We began with an 82-residue minibinder that laid its first and third helices against a largely helical site on a bacterial YecA family protein.

The target: MPSNELNPSQAYRAMFNFLQAYYERTGADDIGALLGSMQLLGDGIPADSAIWSEWLLVVAKVSKES

The starting design: SNNSRRKKRELIRLLLAYGAAFVIAIVQEDEELFERAEEEAEEGLEEYEEDDSESIRRLARLFRDVFEEMAEAFMEKMAENS

Co-folded model of the target and the binder:
Amino acid sequence: MPSNELNPSQAYRAMFNFLQAYYERTGADDIGALLGSMQLLGDGIPADSAIWSEWLLVVAKVSKES
Amino acid sequence: SNNSRRKKRELIRLLLAYGAAFVIAIVQEDEELFERAEEEAEEGLEEYEEDDSESIRRLARLFRDVFEEMAEAFMEKMAENS
């Protein structure tokens, strides 16, 4: 599989994992709260559904520009 | 307050937008994207680091620290390939 291409879901998980590692190292409560908002539920929608929609737009915009 | 809540969501949007750019730059080893993301993230955070609210200023500084760590990850990735 090409390792240098990310779909929006893969990019989201990478960002989530990065923030989770940051939270584990620092204990920063605001990052912990953000991780809670970014959790994907069983239907693929986070607790704040606007976050997922925003993520899709951001990744599309960034990918198009690169 | 509603104003503070709105600014917090704006900061989260900035974190998501530039976090996405950094993740993509890291994976694709895209130095141009990285440099643009770093500059734009810094500019986007400046107004919040000067906000009247201490909680907003604190959150903005936290997100700057996250971006700095993402930038370090990019630099480590590029050094690995040199």

Every structure and every change in binding here came from a computational model assessing predicted interfaces, and none was measured.

Along the binder's first helix, mostly nonpolar side chains met the target's Met15, Trp55, Val58 and Val62. The third helix covered target Phe18, Tyr22 and Ile31, while the second contributed little contact. Salt bridges joined binder Arg13 to target Glu54, and binder Glu69 to target Arg25. Each mutant of the binder was built on, and compared with, the best design so far, the incumbent.

The first mutant combined p.Gln28Glu, p.Leu62Ala and p.Lys77Arg. In helix 1, Gln28 had hydrogen-bonded to the backbone of target Asn4. In helix 3, Leu62 had nestled among target Tyr22, Ala28 and Ile31, and Lys77 had no steady partner. This variant was a weaker predicted binder than the start. Glu28 lost the hydrogen bond, Ala62 no longer reached target Ala28, and Arg77 stayed free. Either loss could have mattered.

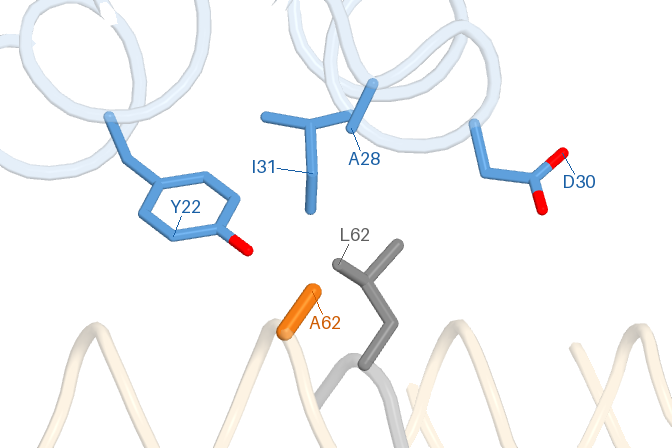
Here is p.Leu62Ala, with the old side chain gray, the new one orange, and target Tyr22, Ala28, Asp30 and Ile31 blue. Dashes in these pictures mark polar contacts in a single prediction; only those that persist from model to model count as bonds in the text.

Next came p.Ala17Glu in helix 1, where alanine had rested on target Val58. Following this replacement, predicted binding was enhanced, and the mutant became the incumbent. Glu17 kept that contact and formed a salt bridge with target Lys61. The longer side chain probably helped by delivering a complementary charge while its carbon stem covered the valine.

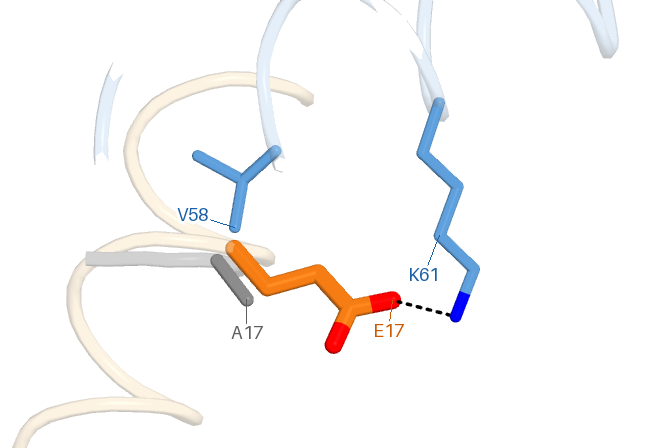
This is p.Ala17Glu beside target Val58 and Lys61.

The third mutant carried p.Asp30Leu, p.Leu62Phe and p.Glu69Trp. The binder's loop residue Asp30 had grazed target Ser66, Leu62 had occupied its niche by target Ile31, and Glu69 had met target Phe18, Tyr22 and Arg25. The model suggested that affinity was far lower than before. It could not place this binder reliably, so there were no new contacts to interpret.

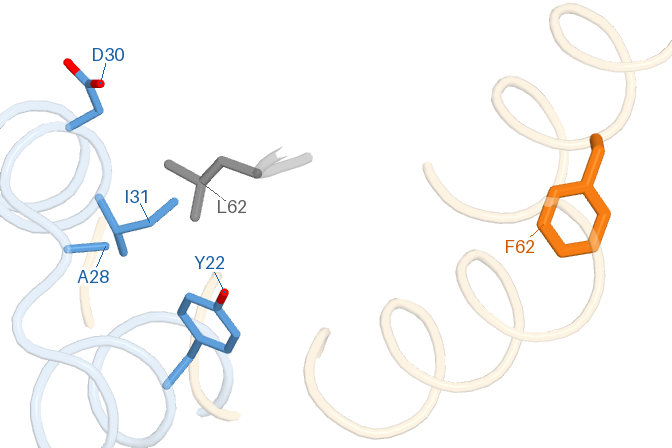
Laid onto the earlier design's pose, p.Leu62Phe appears with target Tyr22, Ala28, Asp30 and Ile31.

With p.Gln28Ser, a side chain that had leaned on target Asn4 was shortened. The predicted effect on binding was neutral, and the incumbent stayed. Ser28 had no lasting contact, suggesting that the glutamine had contributed little.

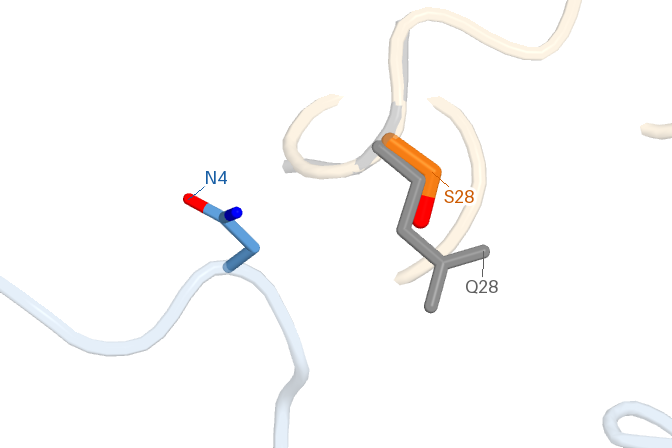
This shows p.Gln28Ser near target Asn4.

Then p.Val27Ala was paired with p.Glu39Arg. Val27, in helix 1, had touched target Leu6, whereas Glu39, in helix 2, had no regular partner. Predicted affinity went up, and both replacements were carried forward. Ala27 still touched that leucine and Arg39 remained unengaged, so the contacts did not explain the gain.

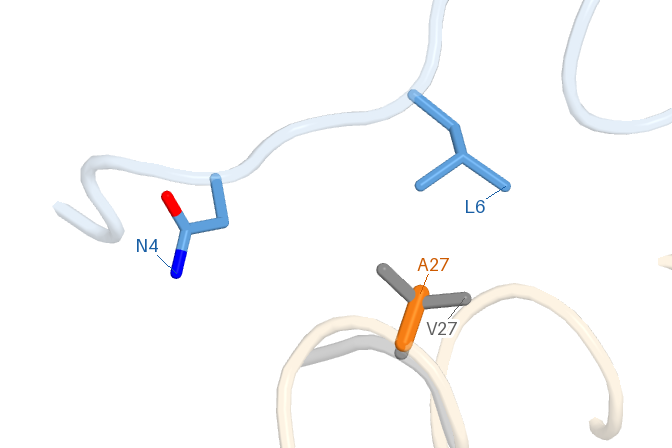
Target Asn4 and Leu6 accompany p.Val27Ala.

In p.Lys8Arg, the outgoing helix 1 lysine had only brushed target Asp30. The mutant was predicted to bind about as effectively as the incumbent and was set aside. Arg8 did form a salt bridge with that aspartate, but water may have competed well enough to leave little net benefit.

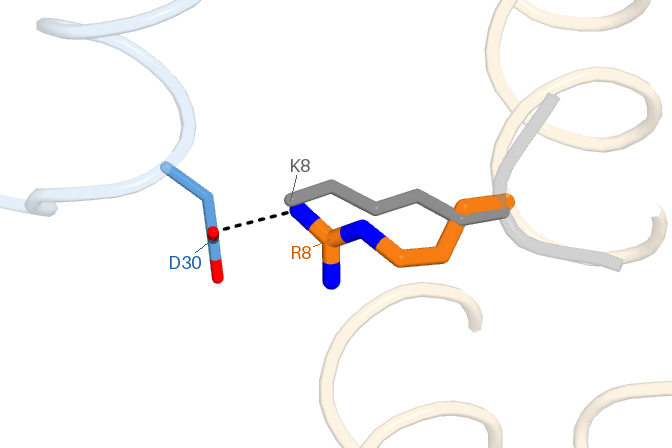
Here p.Lys8Arg is drawn with target Asp30.

The seventh mutant brought together p.Ile24Met in helix 1 with p.Phe63Tyr and p.Glu72Asp in helix 3. Ile24 had lain against target Val62, Phe63 against target Ile31, and Glu72 had no steady contact. Following these replacements, computed binding was enhanced, and all three entered the incumbent. Met24 spanned target Val62 and Ser63, Tyr63 only skimmed the isoleucine, and Asp72 stayed free. Binder Ala27 also gained a backbone hydrogen bond to target Asn4. Methionine's flexible reach may have helped, although no replacement was tested alone.

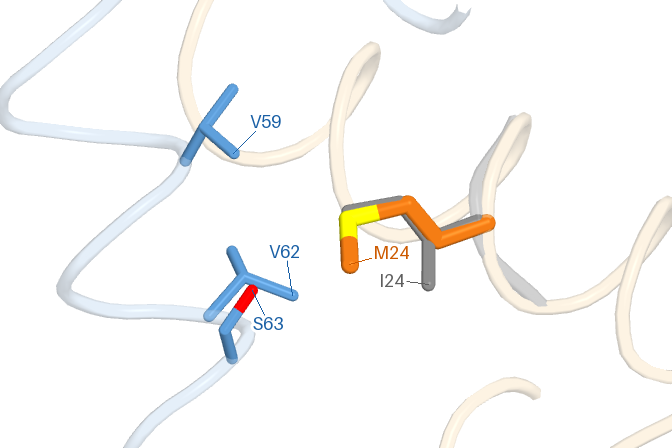
This view places p.Ile24Met beside target Val59, Val62 and Ser63.

Next were p.Glu17Trp, p.Arg58Asn and p.Glu69Trp. The two glutamates had paired with target Lys61 and Arg25, respectively, and Arg58, in helix 3, had grazed target Asp30. The model put affinity far lower than before. Each tryptophan lay against the former charged partner, and Asn58 had no stable contact. Losing both salt bridges was a plausible cause, since a neutral ring cannot supply a countercharge.

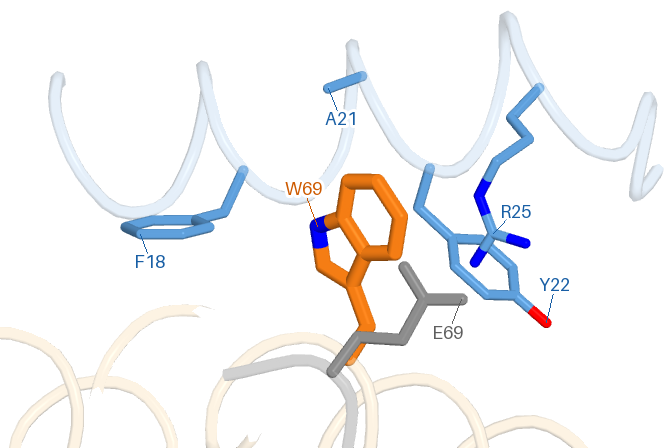
Target Phe18, Ala21, Tyr22 and Arg25 are shown with p.Glu69Trp.

The replacement p.Ala20Leu enlarged a helix 1 residue that had sat against target Trp55. Its predicted effect on binding was strongly negative. Leu20 additionally reached target Val58, Val59 and Val62, but binder Arg13, Leu15 and Ala21 each lost packing. The extra bulk probably wedged the helix away from the surface.

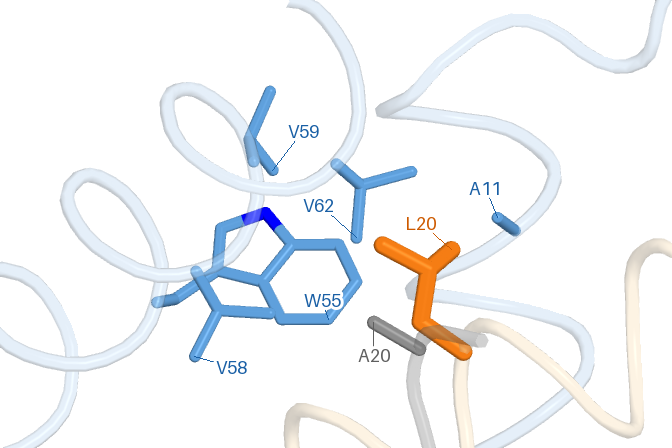
Here is p.Ala20Leu among target Ala11, Trp55, Val58, Val59 and Val62.

The tenth mutant joined p.Met24Leu to p.Glu69Leu. Met24 had covered target Val62 and Ser63, and Glu69 had lain across target Phe18 and Tyr22 while pairing with Arg25. Computed affinity went down. Leu24 touched target Leu6 and Val62, and Leu69 kept the aromatic contacts without the salt bridge. The missing charge may have been responsible, though binder Ala27 also lost its hydrogen bond.

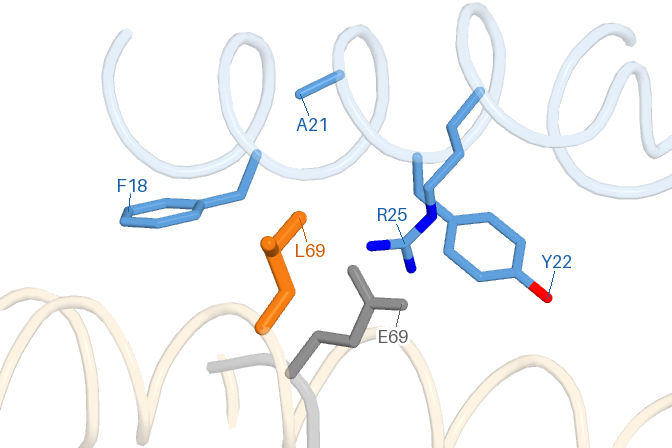
This shows p.Glu69Leu with target Phe18, Ala21, Tyr22 and Arg25.

Then p.Gln28Ser was made on the current incumbent, whose glutamine rested on target Glu5. This variant was predicted to be an equally effective binder and was not retained. Ser28 only brushed target Asn4 and Glu5, again suggesting that little depended on the glutamine.

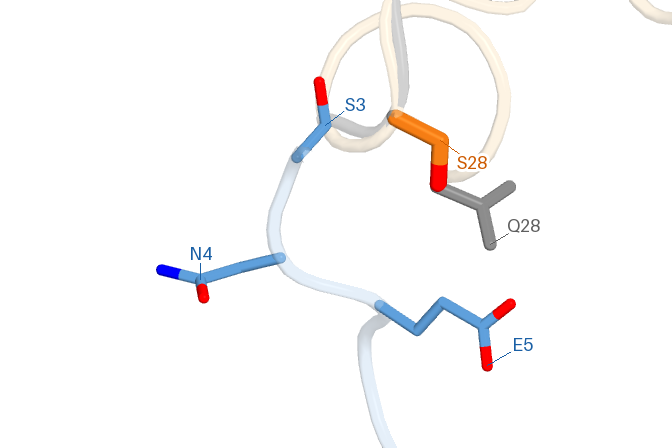
Here p.Gln28Ser appears with target Ser3, Asn4 and Glu5.

The pair p.Glu32Arg and p.Asp52Pro altered helix 2 and a loop, at positions without steady target contact. Following these replacements, modelled binding was essentially unaltered, and the incumbent stood. Neither new residue engaged the target, which probably explained the tolerance, although binder Met70 lost touch with target Met15.

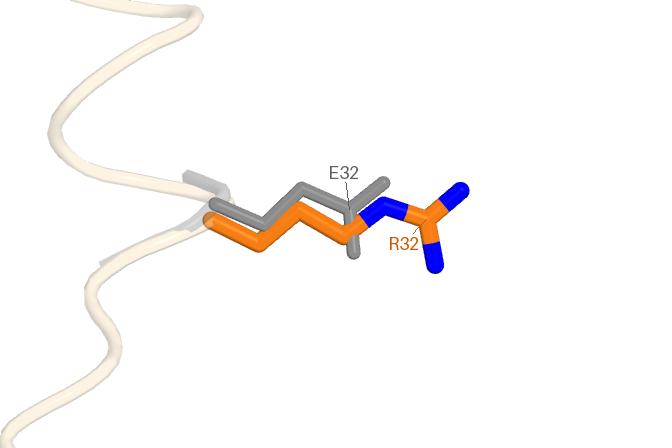
This is p.Glu32Arg, with no target residue near enough to draw.

With p.Ala20Met, the alanine facing target Trp55 gave way to a long, unbranched side chain. The model suggested that this left affinity far lower. Met20 reached the same target valines as leucine had, while binder Leu15, Ala21 and Met24 lost contacts. Apparently even a flexible side chain of this size was too large here.

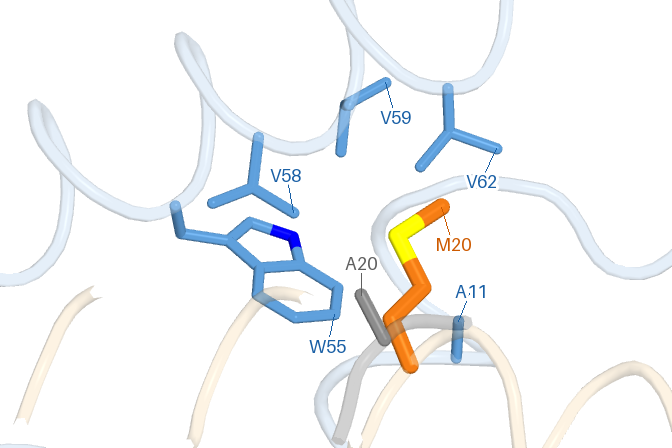
Target Ala11, Trp55, Val58, Val59 and Val62 surround p.Ala20Met.

The next mutant carried p.Glu17Trp alone, where glutamate had touched target Val58 and paired with Lys61. The computed effect was strongly negative. Trp17 contacted both and added target Val62, but the salt bridge vanished, and binder Leu16, Ala21 and Ala27 lost contacts. Lost charge and added bulk probably both contributed.

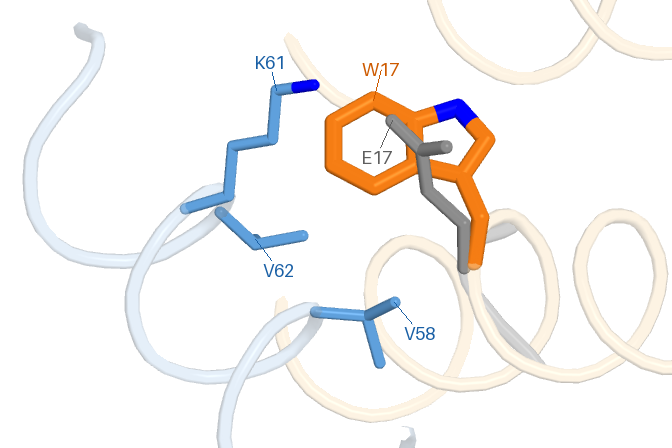
This view shows p.Glu17Trp with target Val58, Lys61 and Val62.

In helix 3, p.Glu68Asn removed a charge that had no consistent target partner. Predicted affinity stayed flat, and the incumbent remained. Asn68 found no partner either, so the position seemed to lie outside the working interface.

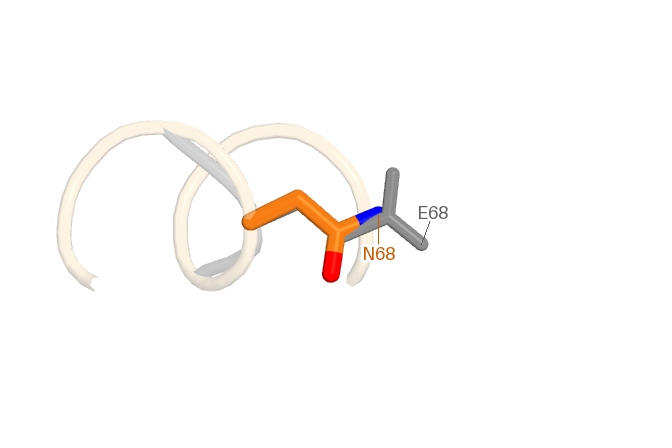
Here is p.Glu68Asn, with no target residue close enough to appear.

Nearby, p.Asp65Ser replaced a residue that had both leaned on and hydrogen-bonded to target Tyr22. The mutant was expected to bind about as well as the incumbent and was not adopted. Ser65 gave up the packing but kept the hydrogen bond, so a small hydroxyl group apparently sufficed.

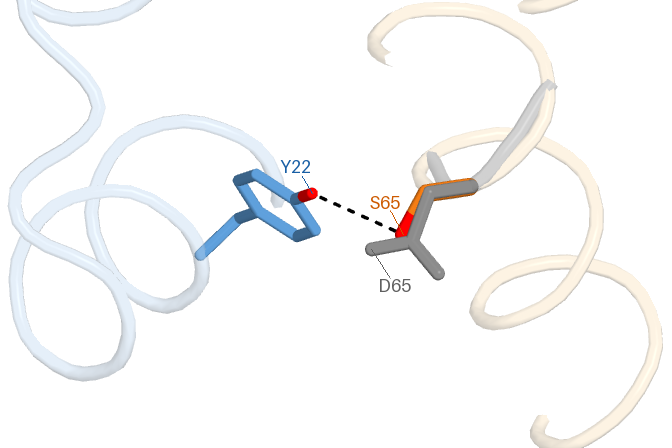
This is p.Asp65Ser beside target Tyr22.

Another mutant combined p.Leu16Lys, p.Leu62Gln and p.Val66Phe. Leu16, in helix 1, had met target Glu54 and Trp55. In helix 3, Leu62 had met target Tyr22, Ala28 and Ile31, and Val66 had shared that tyrosine. Following these replacements, predicted binding was greatly reduced. Lys16 paired with target Glu54, while binder Arg13 lost its own bridge there. Gln62 made a backbone hydrogen bond with target Tyr22, and Phe66 spread over target Phe18, Leu19 and Tyr22. The new polar contacts probably failed to repay the lost leucine packing, though the three effects could not be separated.

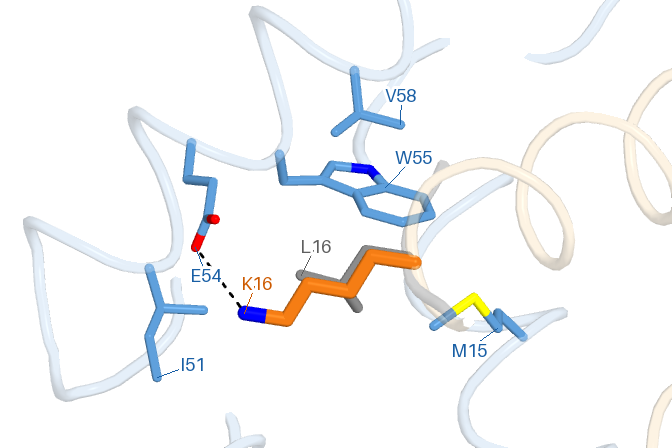
Here p.Leu16Lys is shown with target Met15, Ile51, Glu54, Trp55 and Val58.

The best design overall was therefore the seventh mutant, carrying p.Ala17Glu, p.Ile24Met, p.Val27Ala, p.Glu39Arg, p.Phe63Tyr and p.Glu72Asp. It had a confidently modelled interface and was predicted to bind far better than the start.

Its sequence: SNNSRRKKRELIRLLLEYGAAFVMAIAQEDEELFERAEREAEEGLEEYEEDDSESIRRLARLYRDVFEEMADAFMEKMAENS

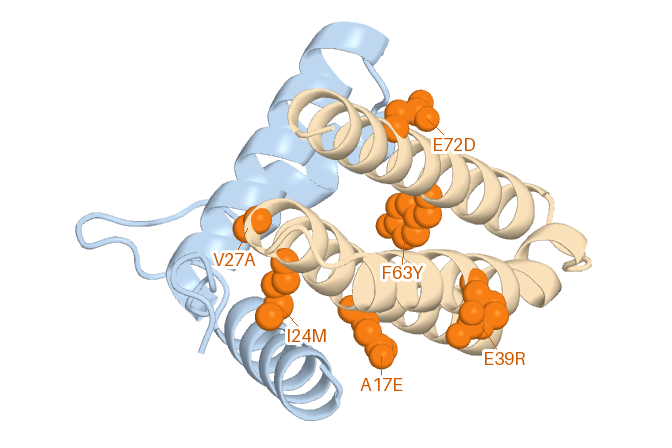
The whole final complex has the target pale blue, the binder pale orange, and side chains that differ from the start as orange spheres.

So what did this target want? The predictions favored a nonpolar face on binder helix 1, with Leu15, Leu16, Ala21, Val23 and Met24 covering the target surface around Met15, Trp55 and Val62, and a small alanine at binder position 20. On helix 3, the favored design kept Leu62, Val66 and Met70 over target Phe18, Tyr22 and Ile31, with a hydrogen-bonding side chain at binder position 65.

Around that core, the predictions favored complementary charges: binder Glu17 with target Lys61, binder Arg13 with target Glu54, and binder Glu69 with target Arg25. Only Glu17 was tested in isolation. Every mutant that replaced binder Leu62 or Glu69 fared worse, but always with other replacements present.

The predictions argued against bulk at binder position 20, tryptophan at 17 and, less certainly, polar residues in place of the interface leucines. Extra contacts at one position were a poor bargain when neighbors along the helix lost theirs.